# Fitting a nanobody to a ribosomal L7Ae/L30e/S12e/Gadd45 family protein

The chemical problem at this site is that greasy and charged groups sit close together. The target, a ribosomal L7Ae/L30e/S12e/Gadd45 family protein from Candidatus Faeciplasma, presents helices bearing isoleucine, phenylalanine, alanine and glycine, with lysines and aspartates nearby. A binder has to cover the nonpolar surface without stranding polar groups away from water. Every complex described here is a computer model, and every outcome is a prediction drawn from those models, not a measurement.

Target sequence: MKRNDITGILTICRKSGKLIVGMDEVKNSCRCGKAVGVIVTCDLAKNSRSEISQVCFAEGVQMYVTTLDMEDIGYALGKMYGVMAVTDPGFMNAMKKNLKKAALDSDSLECE

Starting nanobody: EVQLVESGGGLVQAGGSLRLSCVASGILSSNNVLAWYRQPPGNERDWVATIFRDETAYADSVKGRFTVSRDNAKNTLYLQMNSLEPEDTATYYCWDYNRGIWGQGTLVTVSS

In silico complex, binder last:
């Protein structure tokens, strides 16, 4: 198991209809008020991370970074995604222990 | 503070069944996201099953054979394991995502 493995909680979150995946859908979920938190993979490209970070900041949605990369997400969810939104506060609260809040200055991606 | 204690492991023949229990020393509510993981000998911990409210999710390798459940009045998480295979041999751990705590593990050995 990789460090801070959240694949199990992501899988149940997705099955429950509470995980929105993909850049455009996640941005829309932030703008319409559904997203309670956004998760990006540690290997998300800098331009894509900047793109979603701007929306999260504008809409007041907290962004988090997971130590999982897009391949880990692909294995867990059946398709590779670099950007995901959680729409349920219970799931988000449980995930926080295994996530790192994104800094305002947007650090380099780190897959530890 | 809160501790998780697994029990119910043992030696069982392939095709057999076991029921594992995980008792918490503190309150488990329906708002806790709880999981079973397992660590096969010489390998990393792998996700098995997660439960949150009325939702459950399972790793593909155990779907249809294992059932996760909980009894909040007893602060207990269960894993019913049916149609056991030698590949299910592992130390099984319970995990509380919200508290970030593991149990000590219980060994399951499935002989052919």
């Amino acid at each position: 198991m990789k460090r801070n493995d959240i694949t199990g909680i992501l899988t149940i979150c997705r099955k429950s209809g509470k995980l929105i995946v993909g850049m455009d859908e996640v941005k829309n979920s932030c703008r319409c008020g559904k997203a309670v938190g956004v998760i990006v993979t540690c290997d998300l490209a800098k331009n894509s991370r900047s793109e979603i970070s701007q929306v999260c900041f504008a809409e007041g949605v907290q962004m988090y970074v997971t130590t999982l990369d897009m391949e880990d997400i692909g294995y867990a969810l059946g398709k590779m995604y670099g950007v995901m939104a959680v729409t349920d506060p219970g799931f988000m609260n449980a995930m926080k222990k295994n996530l790192k809040k994104a800094a305002l200055d947007s650090d380099s991606l780190e897959c530890e | 503070e809160v501790q998780l204690v697994e029990s119910g492991g043992g030696l069982v023949q392939a095709g057999g069944s076991l029921r594992l229990s995980c008792v918490a020393s503190g309150i488990l509510s329906s708002n806790n996201v709880l999981a079973w993981y397992r660590q096969p000998p010489g390998n990393e911990r792998d996700w098995v099953a997660t439960i949150f409210r009325d939702e459950t999710a399972y790793a593909d390798s155990v779907k249809g054979r294992f059932t996760v459940s909980r009894d909040n009045a007893k602060n207990t998480l269960y894993l019913q394991m049916n149609s056991l295979e030698p590949e299910d041999t592992a130390t099984y751990y319970c995990w509380d995502y919200n508290r970030g705590i593991w149990g000590q593990g219980t060994l399951v050995t499935v002989s052919s």

Residues are numbered sequentially along each chain, not by an antibody scheme. Each variant is made from the best design so far and compared with it.

## The CDR2 face and the CDR3 edge

The first variant combines Thr50 to Ser, Asn98 to Glu and Arg99 to Lys. In the starting nanobody, Thr50 rests on the target's Ile12, Asn98 lies against its Ala94, and Arg99 grazes its Lys97. Computed binding goes down sharply. Ser50 keeps Ile12 and hydrogen-bonds to the target's Gly8 backbone, Glu98 trades Ala94 for a backbone hydrogen bond with Lys97, and Lys99 has no lasting contact. Lost nonpolar packing may outweigh the new bonds, though no single mutation can be blamed.

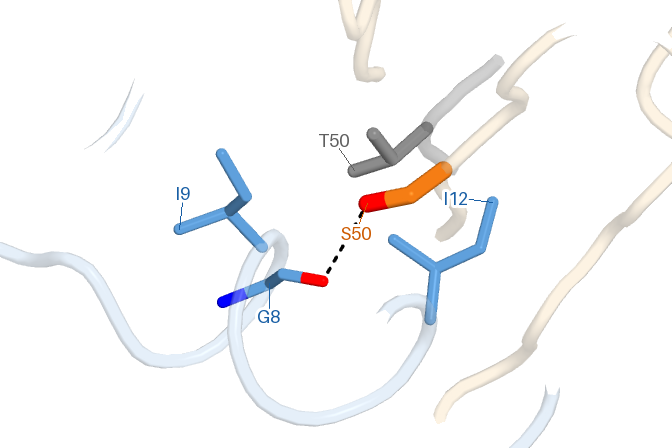
Thr50 to Ser near the target's Gly8, Ile9 and Ile12, with the old side chain gray, the new one orange and target residues blue. Throughout, dashed lines are the polar contacts of just the one model drawn; the discussion ignores those that don't recur across predictions.

Next come Phe52 to Leu, Glu55 to Lys and Asn98 to Tyr. Phe52 covers the target's Gly90 and Phe91, Glu55 lies along Ile12 and Ser16, and Asn98 meets Ala94. This variant comes out far behind in the prediction, with no reliable placement on the target. Removing an aromatic ring and bringing a positive charge near the target's lysines are both plausible costs.

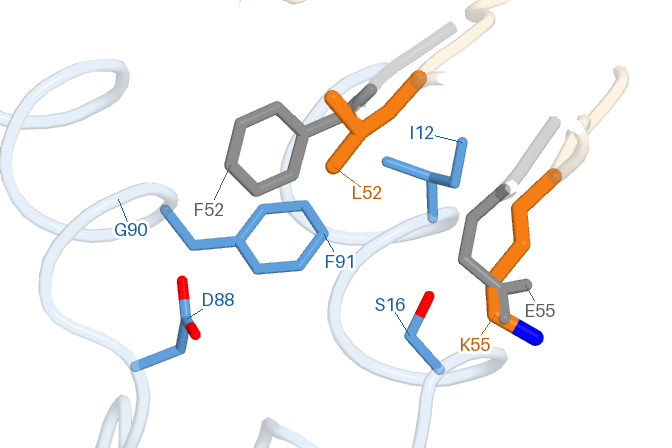
Phe52 to Leu and Glu55 to Lys, with the target's Ile12, Ser16, Gly90 and Phe91.

Asn31 to Ser and Gly100 to Ala alter two binder residues that have no consistent contact with the target. Predicted binding is improved, and both mutations are carried forward. Ser31 still makes no steady contact, but Ala100 packs against the target's Lys97, and the binder's Tyr37 gains a hydrogen bond to the target's Asp5 backbone. Alanine may add a little surface or stiffen CDR3, although the serine could also contribute.

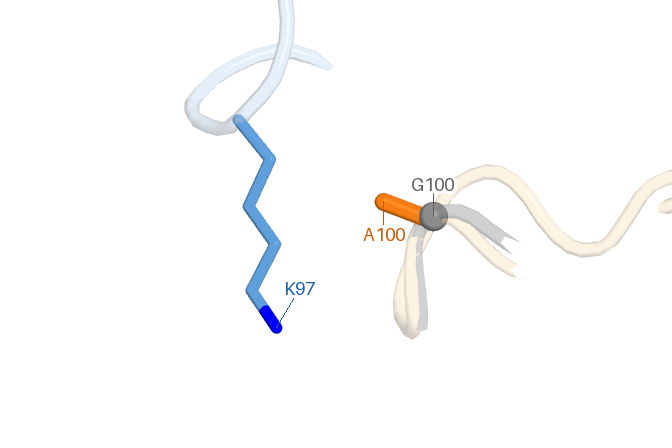
Gly100 to Ala beside the target's Lys97.

Thr56 to Arg replaces a residue whose backbone hydrogen-bonds to the target's Lys15. Predicted binding is essentially unchanged, so threonine stays. Arg56 makes the same bond, which suggests that the main chain does the work here.

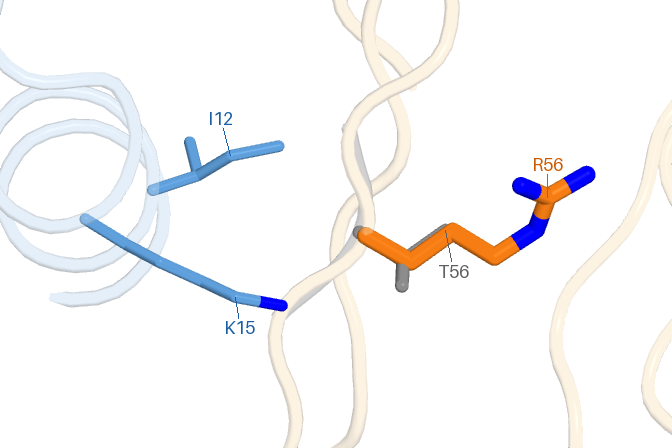
Thr56 to Arg near the target's Ile12 and Lys15.

Another variant joins Phe52 to Tyr, Glu55 to Leu and Ala57 to Ser. Phe52 sits on the target's Gly90 and Phe91, Glu55 on Ile12 and Ser16, and Ala57 on Ile12. The result is much inferior by the score. Tyr52 now spans Ile12 and Phe91, Leu55 keeps the glutamate's partners, and Ser57 swaps its packing for a hydrogen bond to Thr11. The binder's Arg53 loses its salt bridge with the target's Asp88, and its Val33 and Tyr97 both leave Ala94. Any of these shifts could contribute.

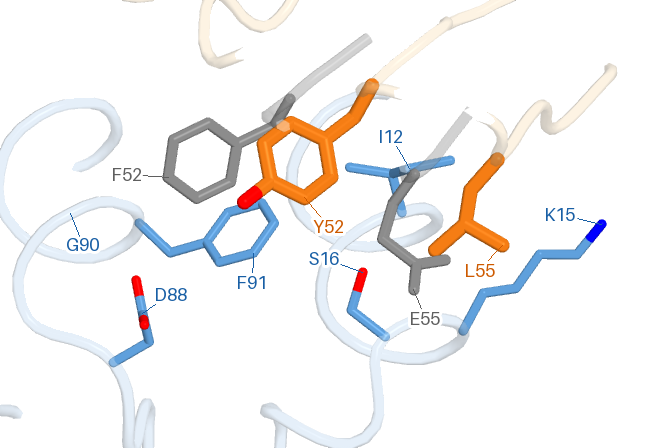
Phe52 to Tyr and Glu55 to Leu among the target's Ile12, Ser16, Asp88 and Phe91.

Thr50 to Leu, Ile51 to Tyr and Ala100 to Tyr all add bulk. Thr50 fits against the target's Gly8 and Ile12, Ile51 only brushes Ile12, and Ala100 touches Lys97. Computed binding falls steeply, and the model finds no convincing complex. Crowding is a reasonable guess, particularly where position 50 already lies close to the helix.

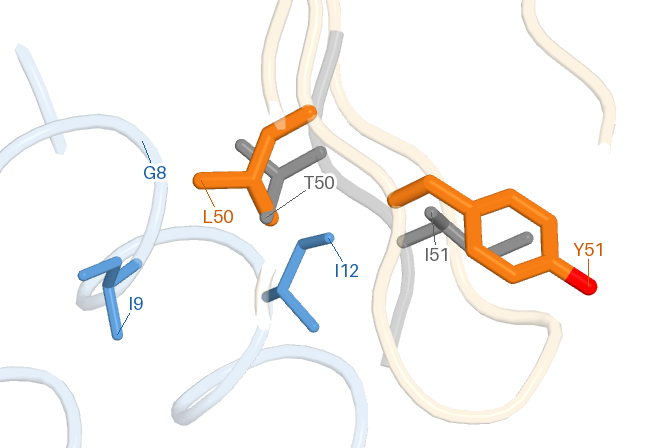
Thr50 to Leu and Ile51 to Tyr beside the target's Gly8, Ile9 and Ile12.

## The surface around the target's Ile9 and Phe91

Val33 to Trp changes a CDR1 residue that contacts the target's Ile9 and Ala94. Predicted binding is greatly reduced, and the nanobody's position becomes uncertain. An indole probably cannot fit the space that valine occupies between the helices.

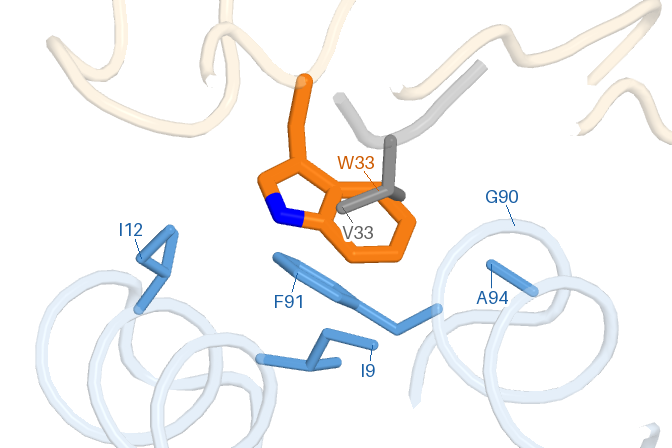
Val33 to Trp with the target's Ile9, Phe91 and Ala94.

Ile51 to Val, Arg53 to Tyr and Tyr97 to Met are tried together. Ile51 skims the target's Ile12, Arg53 pairs with Asp88, and Tyr97 lies on Ile9 and Ala94 while hydrogen-bonding to the Ile9 backbone. The variant comes out behind in the prediction. Val51 remains marginal, Tyr53 finds no steady partner, and Met97 touches the target's Ile9 and Asn98 without the hydrogen bond. The binder's Tyr37 also loses its bond to Asp5. The new packing apparently fails to repay the lost ring and polar contacts.

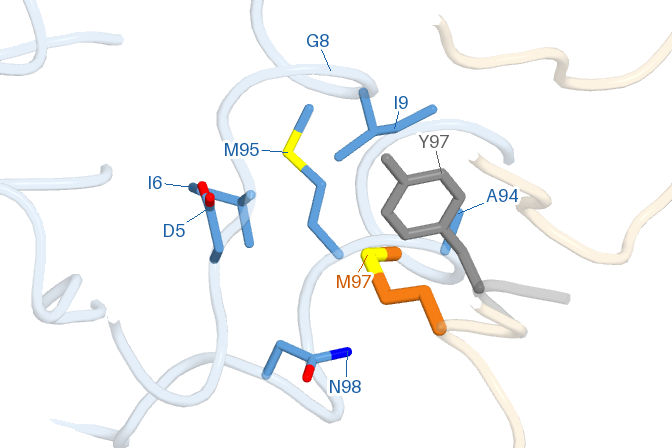
Tyr97 to Met near the target's Ile9, Ala94 and Asn98.

Phe52 to Tyr and Glu55 to Leu return, now with Asn98 to Phe. The old residues touch the target's Gly90 and Phe91, Ile12 and Ser16, and Ala94, respectively. Computed binding goes up, making this the best design so far.

Phe98 covers the target's Gly90, Phe91 and Ala94, where tiny side chains leave room for a flat ring. Tyr52 reaches Ile12, Ser16, Lys18 and Phe91, and Leu55 lies along Ile12, Lys15 and Ser16. The Arg53 salt bridge disappears again, so it seems dispensable. The earlier variant with Tyr52 and Leu55 had Ser57 and lacked Phe98, so either difference could explain the reversal. One reading is that Phe98 takes over the Gly90 surface that position 52 vacates.

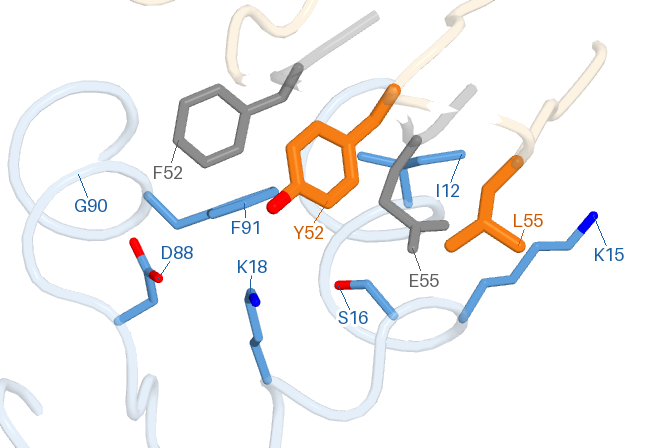
Phe52 to Tyr and Glu55 to Leu with the target's Ile12, Lys15, Ser16, Lys18 and Phe91.

Tyr97 to Val alters the binder residue that packs against the target's Ile9 and hydrogen-bonds to its backbone. By the score, it is far inferior. Val97 still touches Ile9 but cannot make the bond, and contacts slip at the binder's Val33, Thr50 and Tyr52. A short side chain probably leaves this space underfilled and loosens its neighbors.

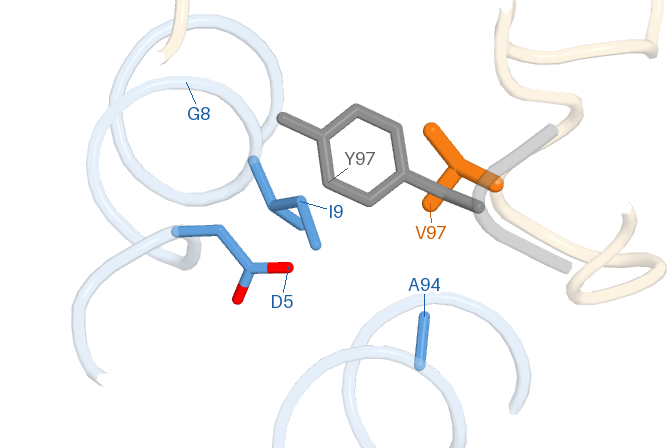
Tyr97 to Val near the target's Asp5, Gly8, Ile9 and Ala94.

Phe98 to Leu replaces the ring lying over the target's Gly90, Phe91 and Ala94. Predicted binding drops a long way. The nanobody shifts, Leu98 is left with a backbone hydrogen bond to the target's Lys97, and the binder's Tyr52 loses Ser16 and Lys18. This single mutation shows that the design depends on Phe98, probably for its broad, flat face as well as its hydrophobicity.

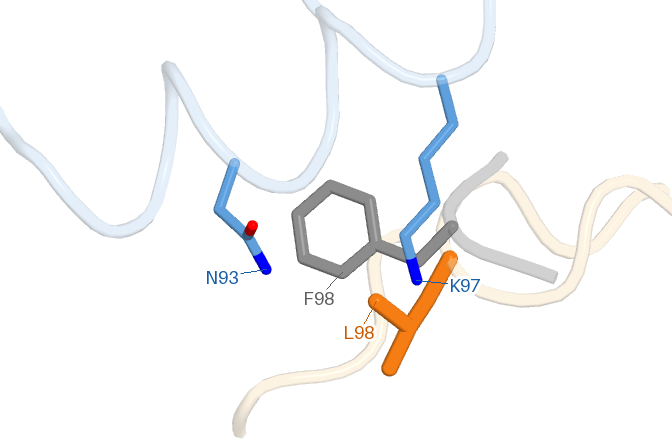
Phe98 to Leu near the target's Asn93 and Lys97, with the old binder laid onto the new pose.

## The contacts along the Ile12 helix and its neighbor

Thr50 to Arg, Thr56 to Leu and Phe98 to Gly form the next variant. Thr50 now hydrogen-bonds to the target's Gly8 backbone and packs against Gly8 and Ile12, Thr56 has its backbone bond to Lys15, and Phe98 covers Gly90, Phe91 and Ala94. Computed binding goes down heavily, with no dependable docking arrangement. Losing the ring could be enough, and a long, charged arginine seems ill suited to the close fit at position 50.

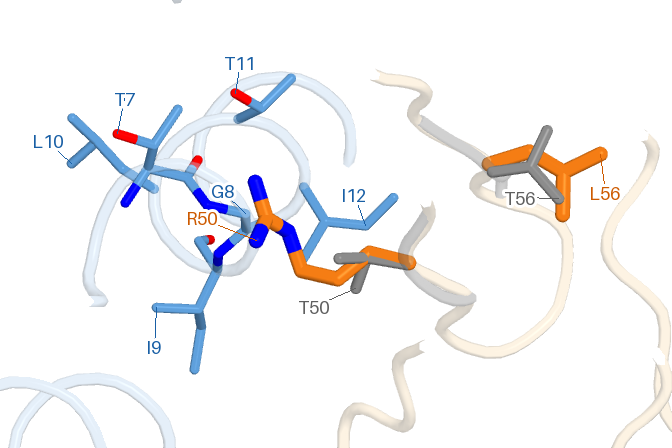
Thr50 to Arg and Thr56 to Leu near the target's Gly8, Thr11 and Ile12, with the variant laid onto the earlier design's pose.

Tyr52 to Gln is paired with Tyr97 to Met. The first tyrosine touches the target's Ile12, Ser16, Lys18 and Phe91, and the second packs and hydrogen-bonds at Ile9. The pair comes out well behind in the prediction, and no clear complex emerges. Flexible chains presumably replace the rings poorly, though the two effects cannot be separated.

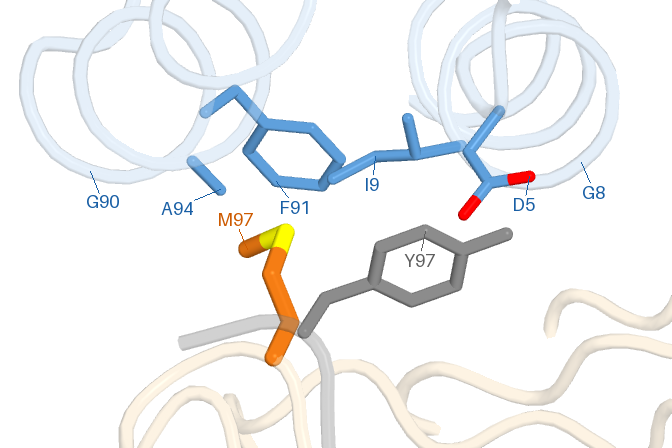
Tyr97 to Met near the target's Gly8, Ile9 and Ala94, with the variant laid onto the earlier design's pose.

Thr50 to Val, Tyr52 to Phe and Tyr97 to His each remove a hydroxyl. Thr50 and Tyr97 hydrogen-bond to the target's backbone at Gly8 and Ile9, while Tyr52 stretches from Phe91 to Lys18. Predicted binding is severely reduced, and the model cannot place the nanobody with confidence. The changes may add up despite their modest effect on shape, but there are no trustworthy contacts to say which matters.

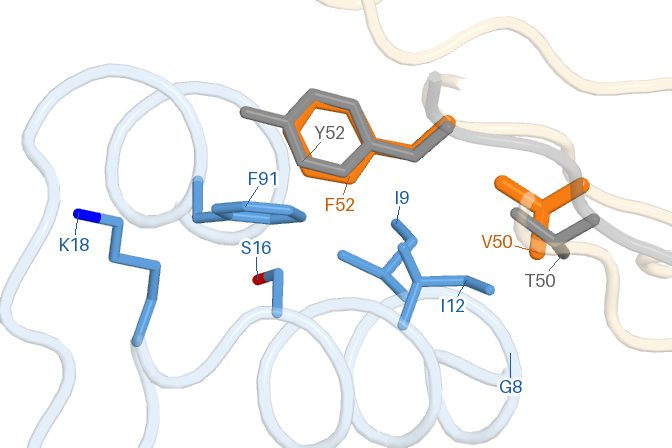
Tyr52 to Phe and Thr50 to Val with the target's Gly8, Ile12, Ser16, Lys18 and Phe91.

Tyr52 to Asp puts an acid in place of the ring touching the target's Ile12, Ser16, Lys18 and Phe91. The variant is greatly inferior by the score and has no settled binding mode. Whatever attraction Lys18 offers, a short carboxylate probably cannot cover Ile12 and Phe91 and is costly to pull out of water.

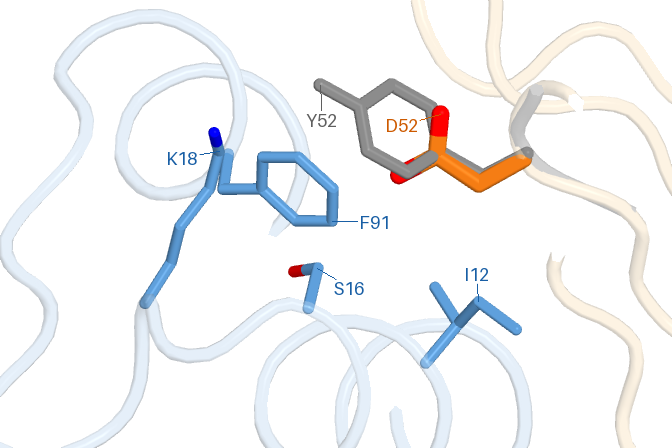
Tyr52 to Asp among the target's Ile12, Ser16, Lys18 and Phe91, with the variant laid onto the earlier design's pose.

Tyr52 to Ser and Phe98 to Tyr change both rings that meet the target's Phe91, one also touching Ile12, Ser16 and Lys18, the other Gly90 and Ala94. Computed binding declines sharply, again without a credible complex. Shrinking position 52 may suffice to explain this, so tyrosine at 98 cannot be judged on its own.

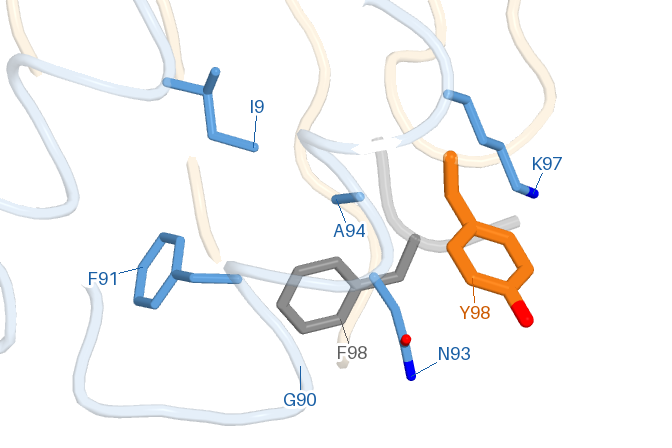
Phe98 to Tyr beside the target's Gly90, Phe91 and Ala94.

## The space between the target's Ile9 and Ala94

Val33 to Phe enlarges the binder residue that now contacts the target's Ile9 and Phe91. It finishes far behind in the prediction, with the docking unresolved. Together with the tryptophan result, this suggests that position 33 has no room for a ring.

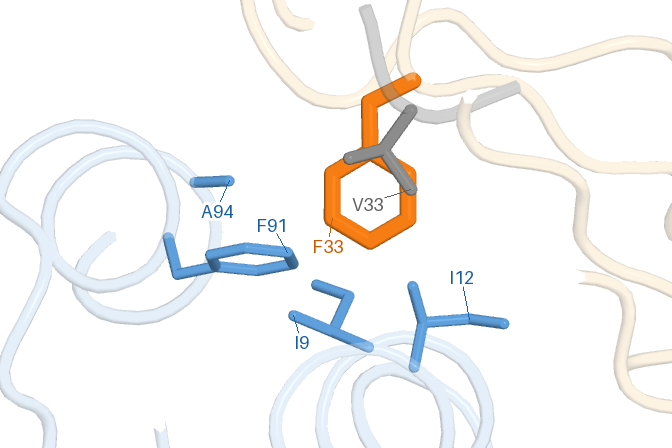
Val33 to Phe with the target's Ile9, Ile12, Phe91 and Ala94.

Tyr97 to Trp replaces the phenol that rests on the target's Ile9 and hydrogen-bonds to its backbone. Predicted binding is improved, and the mutation is kept. Trp97 contacts the target's Ile6, Ile9, Ala94 and Asn98, bridging the helices. The framework residues Trp47 and Trp102 pick up the target's Asp5 and Asn4, respectively. Backbone hydrogen bonds to both Ile9 and Gly8 are lost, so filling this space with a broad ring appears to be worth more than keeping them.

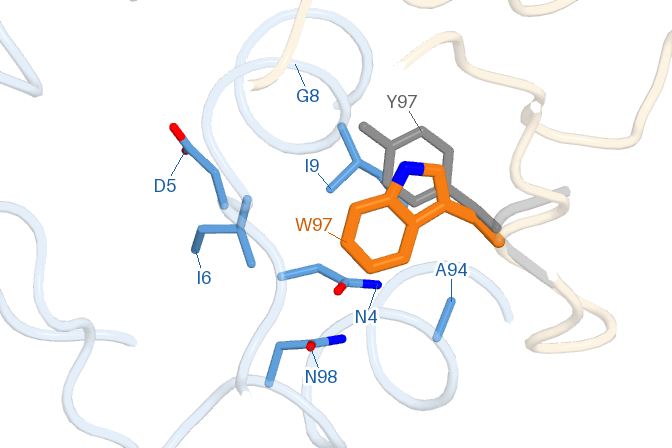
Tyr97 to Trp among the target's Ile6, Ile9, Ala94 and Asn98.

Trp97 to Tyr and Phe98 to Asn restore the starting residues at both positions. Trp97 spans the target's Ile6, Ile9, Ala94 and Asn98, and Phe98 covers Gly90, Phe91 and Ala94. Computed binding goes down by a wide margin. The nanobody moves, Tyr97 regains its bond to Ile9, and the binder's Asn98 touches only Ala94. Its Tyr52 also leaves Ile12. The likely cost is reduced aromatic coverage, consistent with the single mutations at both positions.

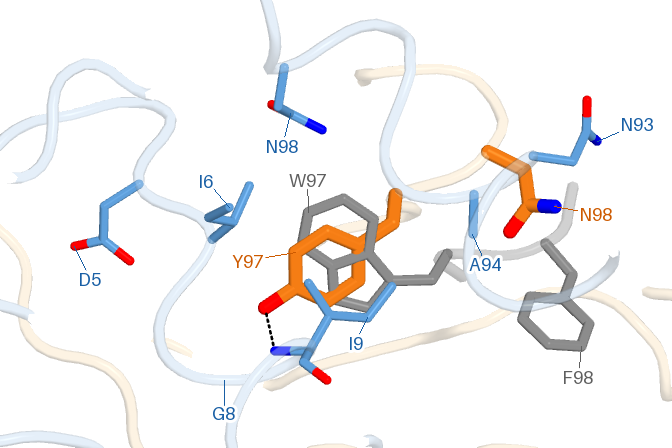
Trp97 to Tyr and Phe98 to Asn with the target's Ile6, Ile9, Ala94 and Asn98.

## The whole interface

The best design overall carries Asn31 to Ser, Phe52 to Tyr, Glu55 to Leu, Tyr97 to Trp, Asn98 to Phe and Gly100 to Ala. Its predicted binding is far better than that of the starting nanobody, and its interface is modeled with confidence.

Final sequence: EVQLVESGGGLVQAGGSLRLSCVASGILSSSNVLAWYRQPPGNERDWVATIYRDLTAYADSVKGRFTVSRDNAKNTLYLQMNSLEPEDTATYYCWDWFRAIWGQGTLVTVSS

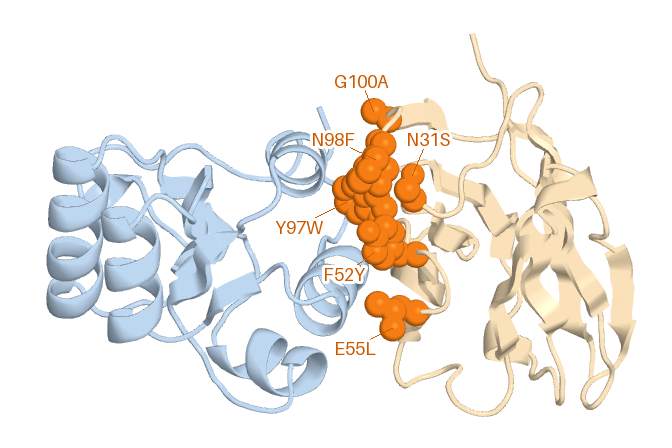
The whole final complex, with the target pale blue, the binder pale orange and side chains that differ from the start as orange spheres.

The predictions favor a binder that lays three aromatic rings across the target's helices: Trp97 between Ile6, Ile9 and Ala94, Phe98 over Gly90, Phe91 and Ala94, and Tyr52 across Ile12, Ser16 and Phe91. Around them, the models favor a compact Val33 against Ile9 and Phe91. Small Thr50 and Ala57 fit against Ile12, and Leu55 lies along Lys15 and Ser16, although these three were only ever changed in combination.

The binder's Tyr37 and Thr56 supply hydrogen bonds involving the backbone, at the target's Asp5 and Lys15, and position 56 tolerates arginine. The salt bridge to Asp88 appears optional. For predicted binding, the changes to avoid are a ring at position 33, a short acid at 52, and smaller aliphatic side chains in place of the rings at 97 and 98.